Biochemist: The target is an Acinetobacter DUF551 domain-containing protein: MIDLEQERKDFEEQWKVLGGHLLYVEWTTDHMYSLSATANALSKSDRISLFNAINTAWGLWVVQANQKKSVIDSLKAQLGQLDKVWISVDFMLPNEGEKVLIMIGDEQTVAEKCNVFGFIDVIDREALRTDLITYWMPLPKSPVKEGD

The starting design is a 70-residue minibinder: MKGFFPIFNAIALAYLLNIELTEEEEDLEFYIALMLADDNMTEEEEKEVYEKSRKLYKRILEIDEERAKQ

In silico complex, binder last:
């Protein structure tokens, strides 16, 4: 949920920049605008125009703020999935010393990247046939505490 | 005669957001415009009309927010 009090502050700043004023309106507990008692000095036409103008403008501001938050949240979720994608060795390689899951032939195994030898099997520490390795991905995070 | 103010009201906002209003709600904005043009409306009646219009704006924004979460 967006912070409507912060959005109000930002909206009112822009409203004033565009030549609007807040003398005749007041903020409501449901986060909209009502006419204040001072608005009785305005003609009926001016009161209607102001009420509609500020609430429509505020409404569009809120819609855009919600849309931006939705996009940001979606991008964050996508970034959280990137470490679960197989990467072609022809596209990029892991860093020196990085332990990764590789696809070698039809099998998956854990290997360590070595710039000199390509990939080394982490169990027996033997160099693997690099010509059989097609994909790699970061290892899944441990099911224990973060930081392990 | 009708043109300028109805473009910037709650009905216009709902239309821009592709939100379906009930028939009663659509009539409310048209009725509000007609009532506010009536010189015999009391101050209390005007206040009630503005309150109903504000609540309609709020309802429209609540619908938009729920759609944005999906």
């Amino acid at each position: 949920m967006i912070d409507l009090e912060q959005e109000r502050k930002d909206f009112e700043e822009q409203w004033k920049v565009l030549g609007g004023h807040l003398l005749y309106v007041e903020w409501t507990t449901d986060h909209m605008y009502s006419l204040s008692a001072t608005a009785n000095a305005l003609s009926k036409s001016d009161r209607i125009s102001l009420f509609n103008a500020i609430n429509t403008a505020w409404g569009l501001w809120v819609v855009q703020a919600n849309q931006k938050k939705s996009v940001i949240d979606s991008l964050k979720a996508q970034l959280g999935q990137l470490d679960k994608v197989w990467i072609s060795v022809d596209f990029m390689l892991p860093n020196e010393g990085e332990k990764v899951l590789i696809m070698i032939g039809d099998e998956q195994t854990v290997a360590e990247k070595c710039n000199v030898f390509g990939f080394i099997d982490v169990i027996d520490r033997e160099a693997l046939r690099t010509d059989l390795i097609t994909y790699w991905m970061p290892l899944p995070k441990s099911p224990v505490k973060e930081g392990d | 005669m009708k043109g300028f103010f109805p473009i910037f009201n709650a009905i216009a906002l709902a239309y821009l957001l592709n939100i379906e209003l009930t028939e009663e709600e659509e009539d409310l904005e048209f009725y509000i415009a007609l009532m506010l043009a009536d010189d015999n409306m009391t101050e209390e009646e005007e206040k009630e009309v503005y309150e109903k219009s504000r609540k309609l704006y709020k309802r429209i924004l609540e619908i938009d927010e729920e759609r944005a979460k999906q």

How does it sit?

Structural biologist: Its third helix lies along the target's helical stretch from N40 to S70 and reaches the strand and loop residues around M32. Its first two helices add flanking contacts. All structures and outcomes here are computed, not measured. We compare each variant with the template, the best design so far.

Biochemist: Binder Y57 packs against target M32, F51, N55 and T56, and hydrogen-bonds to T56 and the N52 backbone. Would Y57→S hurt binding?

Structural biologist: Yes, it's predicted to hurt badly. Serine only grazes target M32. Binder I7 and N9 gain contacts, but these apparently cannot replace a ring that both packs and hydrogen-bonds.

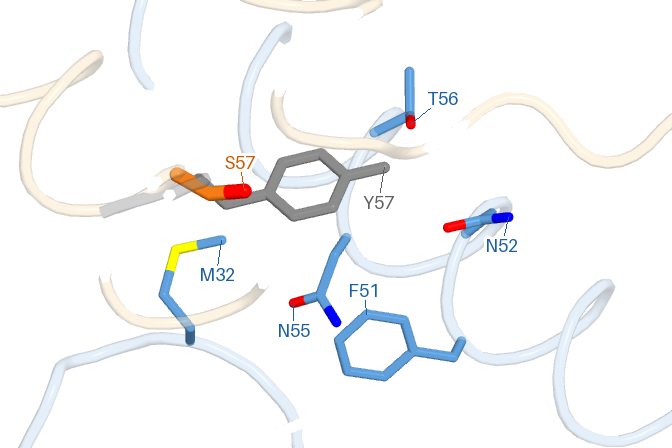
Y57→S beside target M32, F51, N52, N55 and T56, with the old side chain gray, the new orange and target residues blue. These views use one predicted model apiece and draw its polar contacts as dashes; a bond that most other predictions lack is treated as absent in the text.

Biochemist: Binder E51 grazes target S34. Claim: the E51→D variant and the template bind about equally.

Structural biologist: True, as modelled. Aspartate makes no steady contact, but glutamate probably contributed little anyway. The template stays.

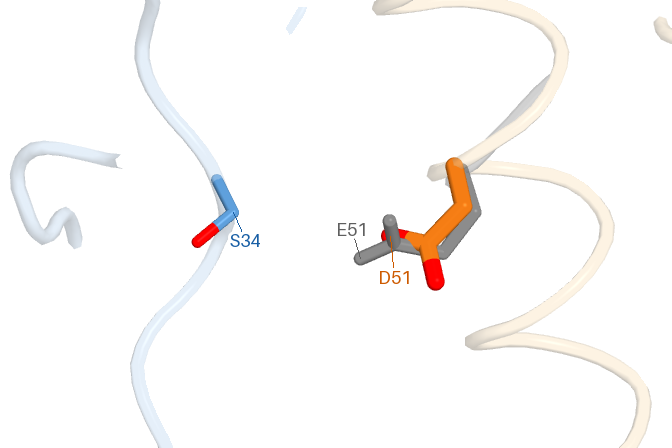
E51→D with target S34.

Biochemist: Binder N9 brushes target N52 and T56, while binder E43 hydrogen-bonds to target N40. Will binding be less tight after N9→V with E43→P?

Structural biologist: Yes, less tight in the prediction. Valine packs on target N52, while proline loses the hydrogen bond and may strain the third helix. Neither mutation can be blamed alone.

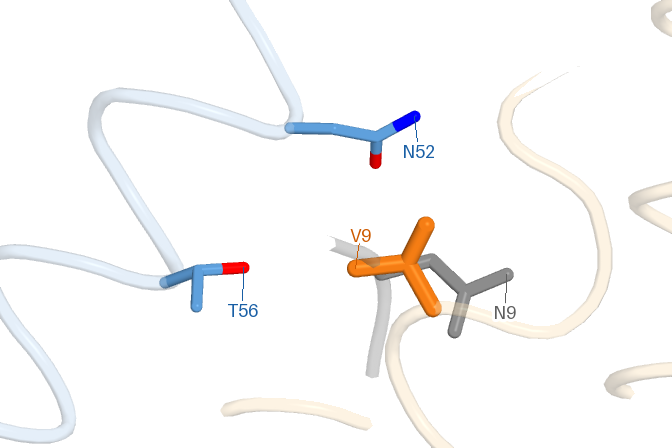
N9→V with target N52 and T56.

Biochemist: Binder I11 has no steady contact, and binder A68 makes a backbone hydrogen bond to target S70. True or false: I11→D with A68→L changes binding very little.

Structural biologist: False; predicted binding improves, and both mutations enter the template. D11 makes no steady contact, while L68 packs against target N66 and Q67. That packing may help, but the pair's effects aren't separated.

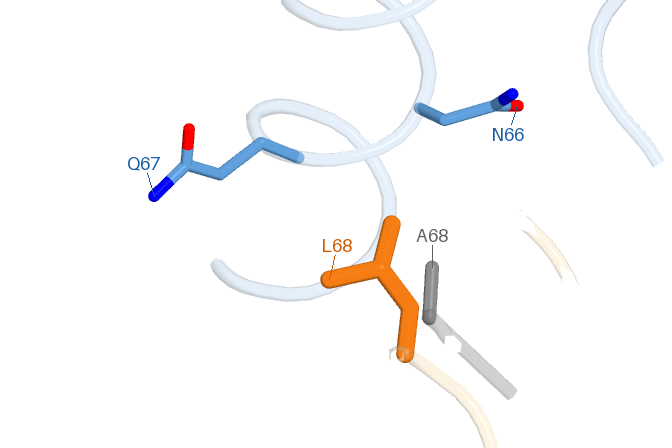
A68→L with target N66 and Q67.

Biochemist: Binder F30, in the second helix, has no steady target contact. How should F30→Y rank against the template?

Structural biologist: Level, by prediction, so we keep phenylalanine. Tyrosine finds no partner either, which presumably makes its hydroxyl irrelevant.

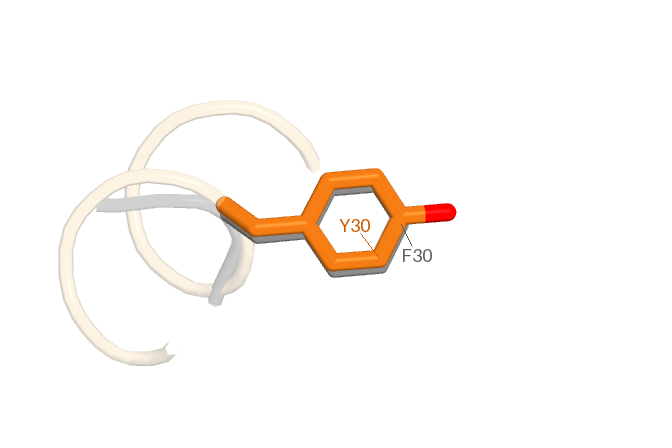
F30→Y, with no target residue close enough to draw.

Biochemist: Binder R54 packs on target T28, D30, M32 and F51, and forms a salt bridge with that D30. True or false: R54→M would favor binding.

Structural biologist: False; it is expected to disfavor binding strongly. Methionine still packs on target M32 and F51 but loses T28 and D30. The site seems to need arginine's reach and charge.

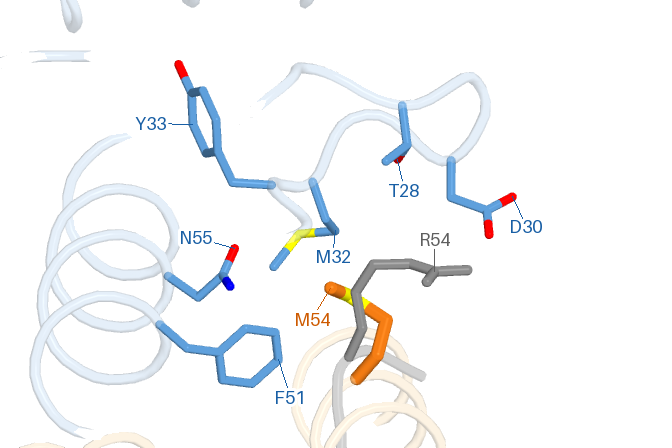
R54→M with target T28, D30, M32, Y33, F51 and N55.

Biochemist: Binder D64 rests against target V63. Would D64→V hurt?

Structural biologist: Yes, severely in the prediction, and the binder no longer settles into a reliable position. A hydrophobic partner for valine sounds reasonable, so the contacts don't explain this.

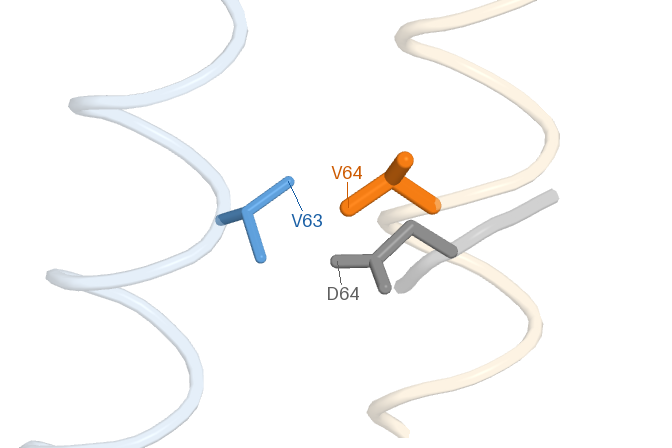
D64→V with target V63.

Biochemist: Binder E65 lightly touches target M1 and N66. Claim: the E65→T variant and the template bind about equally.

Structural biologist: False; the variant is predicted to bind worse, despite a new hydrogen bond to target N66. Losing the negative charge may matter more than gaining that bond.

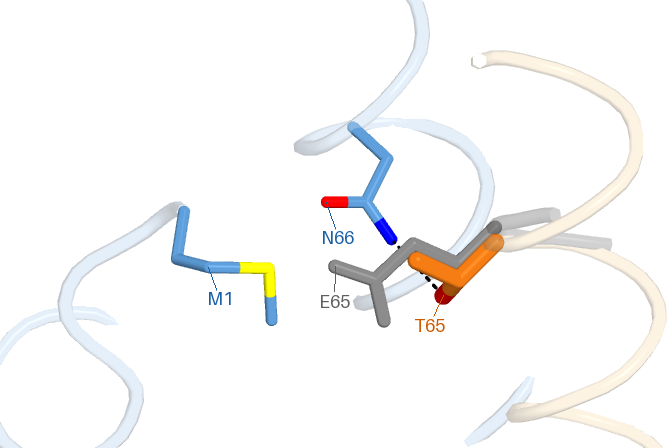
E65→T with target M1 and N66.

Biochemist: Return to binder R54, bridging to target D30, and binder D64, against target V63. Will binding be less tight after R54→V with D64→W?

Structural biologist: Yes, far less tight by prediction, with no trustworthy placement to read contacts from. Valine cannot form the salt bridge, but both positions have already proved sensitive, so either could be responsible.

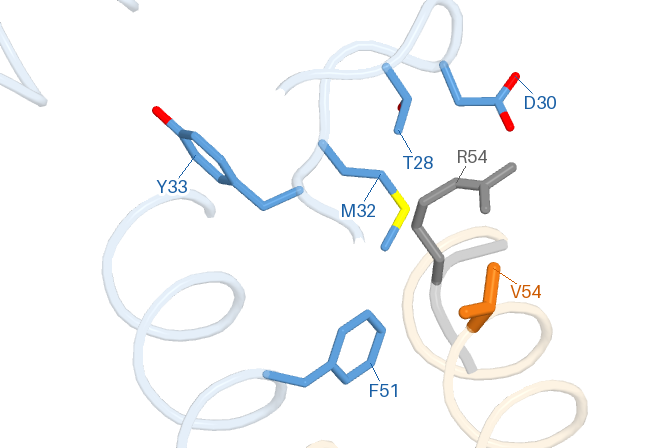
R54→V with target T28, D30, M32, Y33 and F51.

Biochemist: Take binder E65 again, at the edge near target M1 and N66. True or false: E65→R changes binding very little.

Structural biologist: False; modelled binding deteriorates. Arginine packs on target M1, but binder K58 loses its hold on target D30 and M32. As with threonine, the missing negative charge may be the cost.

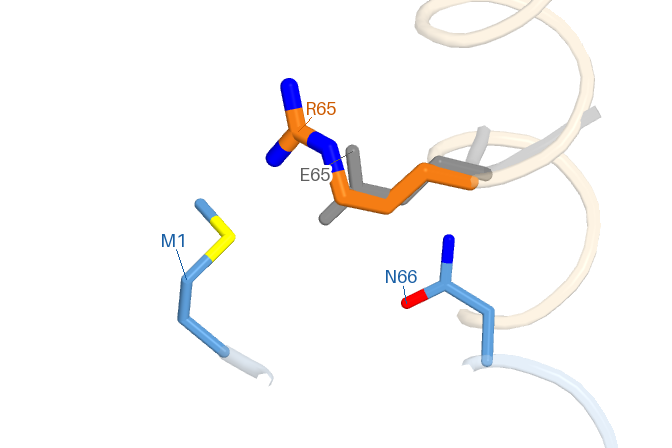
E65→R with target M1 and N66.

Biochemist: Binder K58 hydrogen-bonds to the backbone of target D30 and packs on target M32. How should K58→F rank?

Structural biologist: Far below the template in predicted binding, and its placement is uncertain. Phenylalanine's ring cannot donate that hydrogen bond and may fit poorly against the loop.

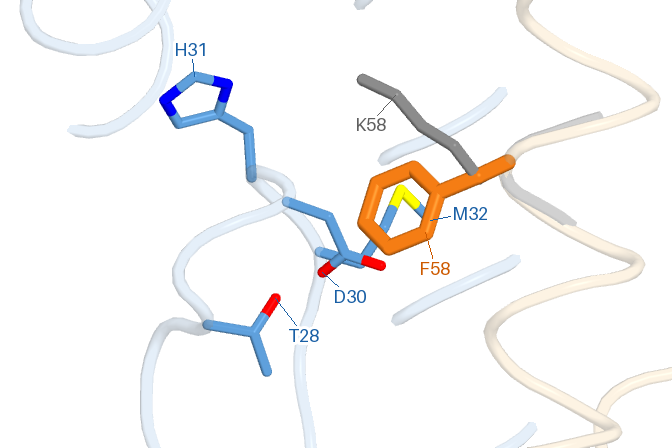
K58→F, laid onto the earlier design's pose, with target T28, D30, H31 and M32.

Biochemist: Back to binder D64, packed on target V63. True or false: D64→S would favor binding.

Structural biologist: False; predicted binding falls sharply. Serine hardly reaches target V63, and binder L61 loses target V62. With both hydrophobic and small polar replacements faring badly, aspartate's charge may matter, although no salt bridge appears.

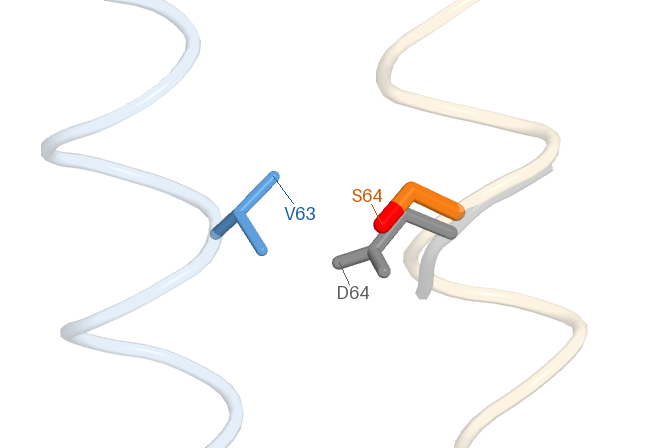
D64→S with target V63.

Biochemist: Binder N9, in a loop, only brushes target N52 and T56. Would N9→G hurt?

Structural biologist: No, the prediction shows no real effect, and the template stays. Glycine brushes the same residues, suggesting asparagine's side chain adds little.

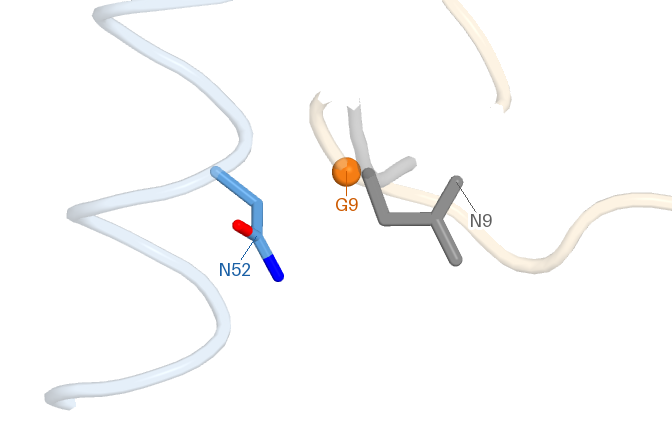
N9→G with target N52.

Biochemist: Its neighbor, binder F8, packs on target T56 and makes a backbone hydrogen bond to target N52. Claim: the F8→T variant and the template bind about equally.

Structural biologist: False; the variant is predicted to bind much worse. Threonine keeps no steady contact, and binder Y57 loses a hydrogen bond to target N52. The large ring probably helps seat this loop.

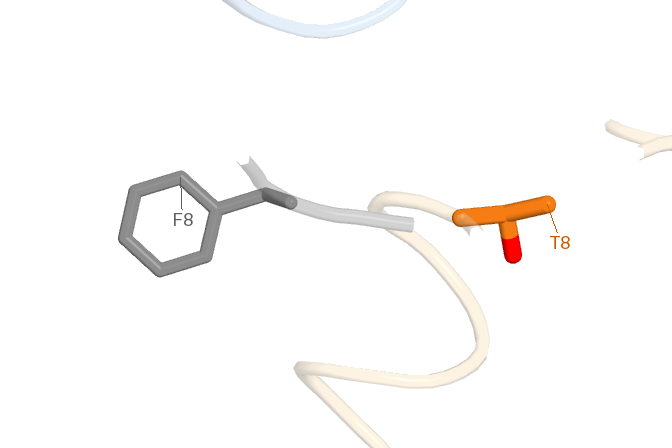
F8→T, with the old binder laid onto the new pose and no target residue close enough to draw.

Biochemist: Binder L56, in the third helix, has no steady target contact. Will binding be less tight after L56→I?

Structural biologist: No, it's predicted to be tighter, and I56 joins the template. Isoleucine makes no steady contact either, but binder M35 gains a backbone hydrogen bond to target K44 and packs on target I48, while binder L36 packs on that K44. Altered internal packing may reposition the second helix.

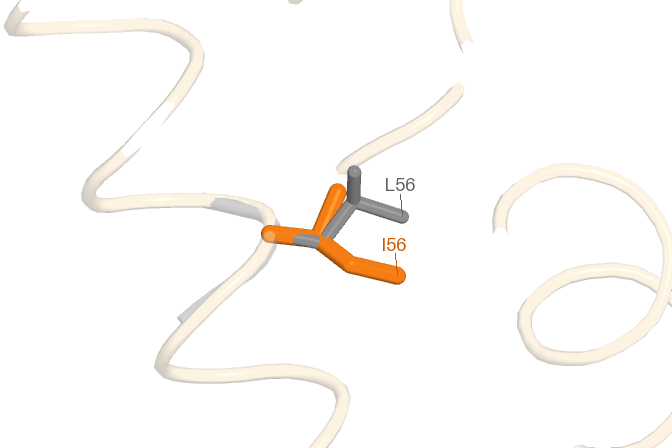
L56→I, with no target residue close enough to draw.

Biochemist: Binder E46 forms a salt bridge with target R47, and binder E65 skims target M1 and N66. True or false: E46→K with E65→Q changes binding very little.

Structural biologist: False; computed binding deteriorates greatly. Lysine puts a positive charge beside target R47, and binder M35 and D38 lose their backbone bonds to target K44. Repulsion is plausible, but Q65, though touching the same residues, also removes a charge and may contribute.

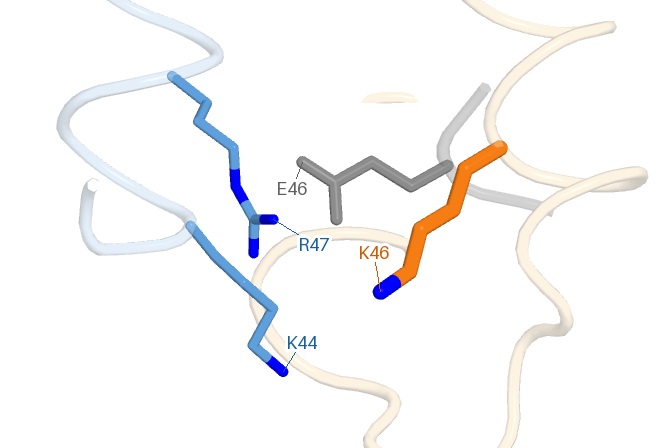
E46→K with target K44 and R47.

Biochemist: Binder I32, in the second helix, just reaches target I48 and N52. How should I32→F rank?

Structural biologist: Above the template in predicted binding, so we carry it forward. Phenylalanine packs on target I48, F51 and N52, and binder Y57 regains its hydrogen bond to that N52. The ring probably fills space that isoleucine leaves open.

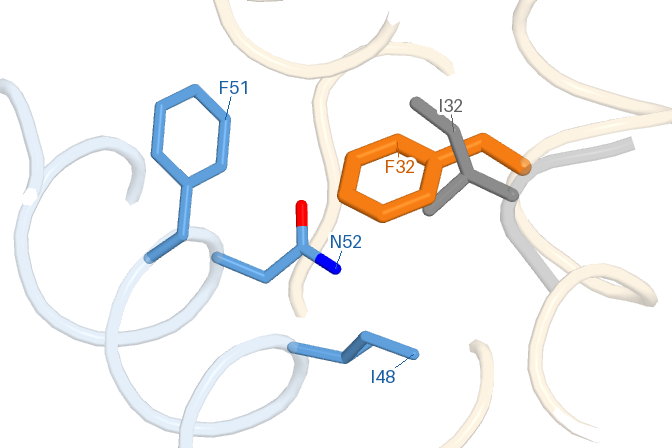
I32→F with target I48, F51 and N52.

Biochemist: Binder E46 still pairs with target R47. True or false: E46→D would favor binding.

Structural biologist: False; it is expected to disfavor binding. Aspartate pairs with target K44 instead, and binder F32 and L36 each lose some packing. Reaching R47 seems to take glutamate's length as well as its charge.

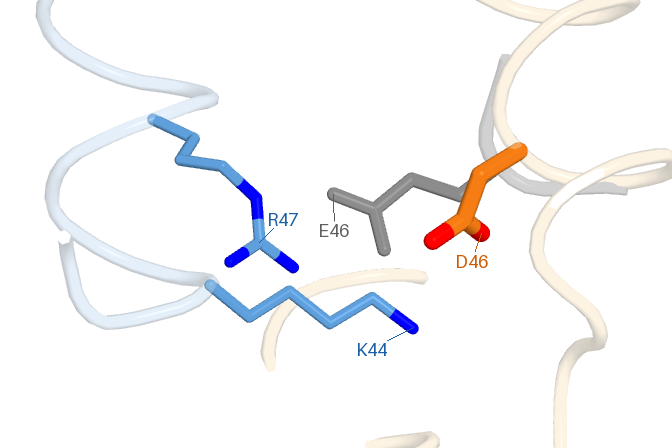
E46→D with target K44 and R47.

Biochemist: Which design comes out best?

Structural biologist: The one carrying I11→D, I32→F, L56→I and A68→L. Its modelled interface is confident, and it is predicted to bind far better than the start: MKGFFPIFNADALAYLLNIELTEEEEDLEFYFALMLADDNMTEEEEKEVYEKSRKIYKRILEIDEERLKQ

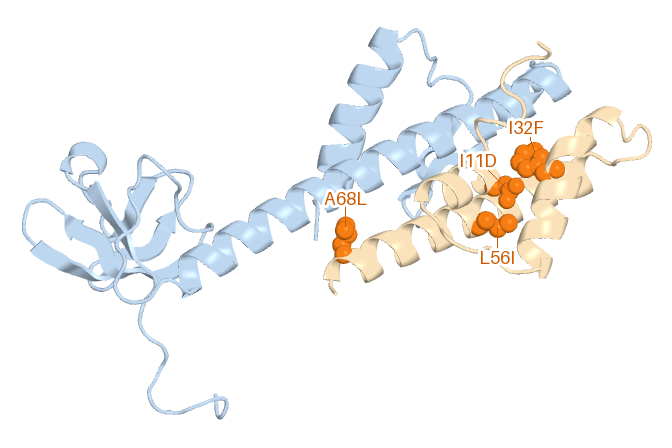
The final complex, target pale blue and binder pale orange, with side chains that differ from the start as orange spheres.

Biochemist: So what does this target want from a binder?

Structural biologist: The predictions favor large aromatic side chains along its helix: binder Y57 packing and hydrogen-bonding around target N52 and T56, F8 on target T56, and F32 against target I48 and F51, where binder Y50 also packs. They favor long, positive side chains at binder 54 and 58, facing target D30 and M32, and glutamate at binder 46 to reach target R47.

They also favor keeping binder D64 and E65 acidic, for less clear reasons, and isoleucine at binder 56, probably as indirect support. Binder L68 extends the packing, though its benefit appears only together with D11. Binder 9, 30 and 51 tolerate the single changes tried. Avoid shrinking the aromatic anchors, putting positive charge beside target R47, or trading the charged interface residues for hydrophobic ones.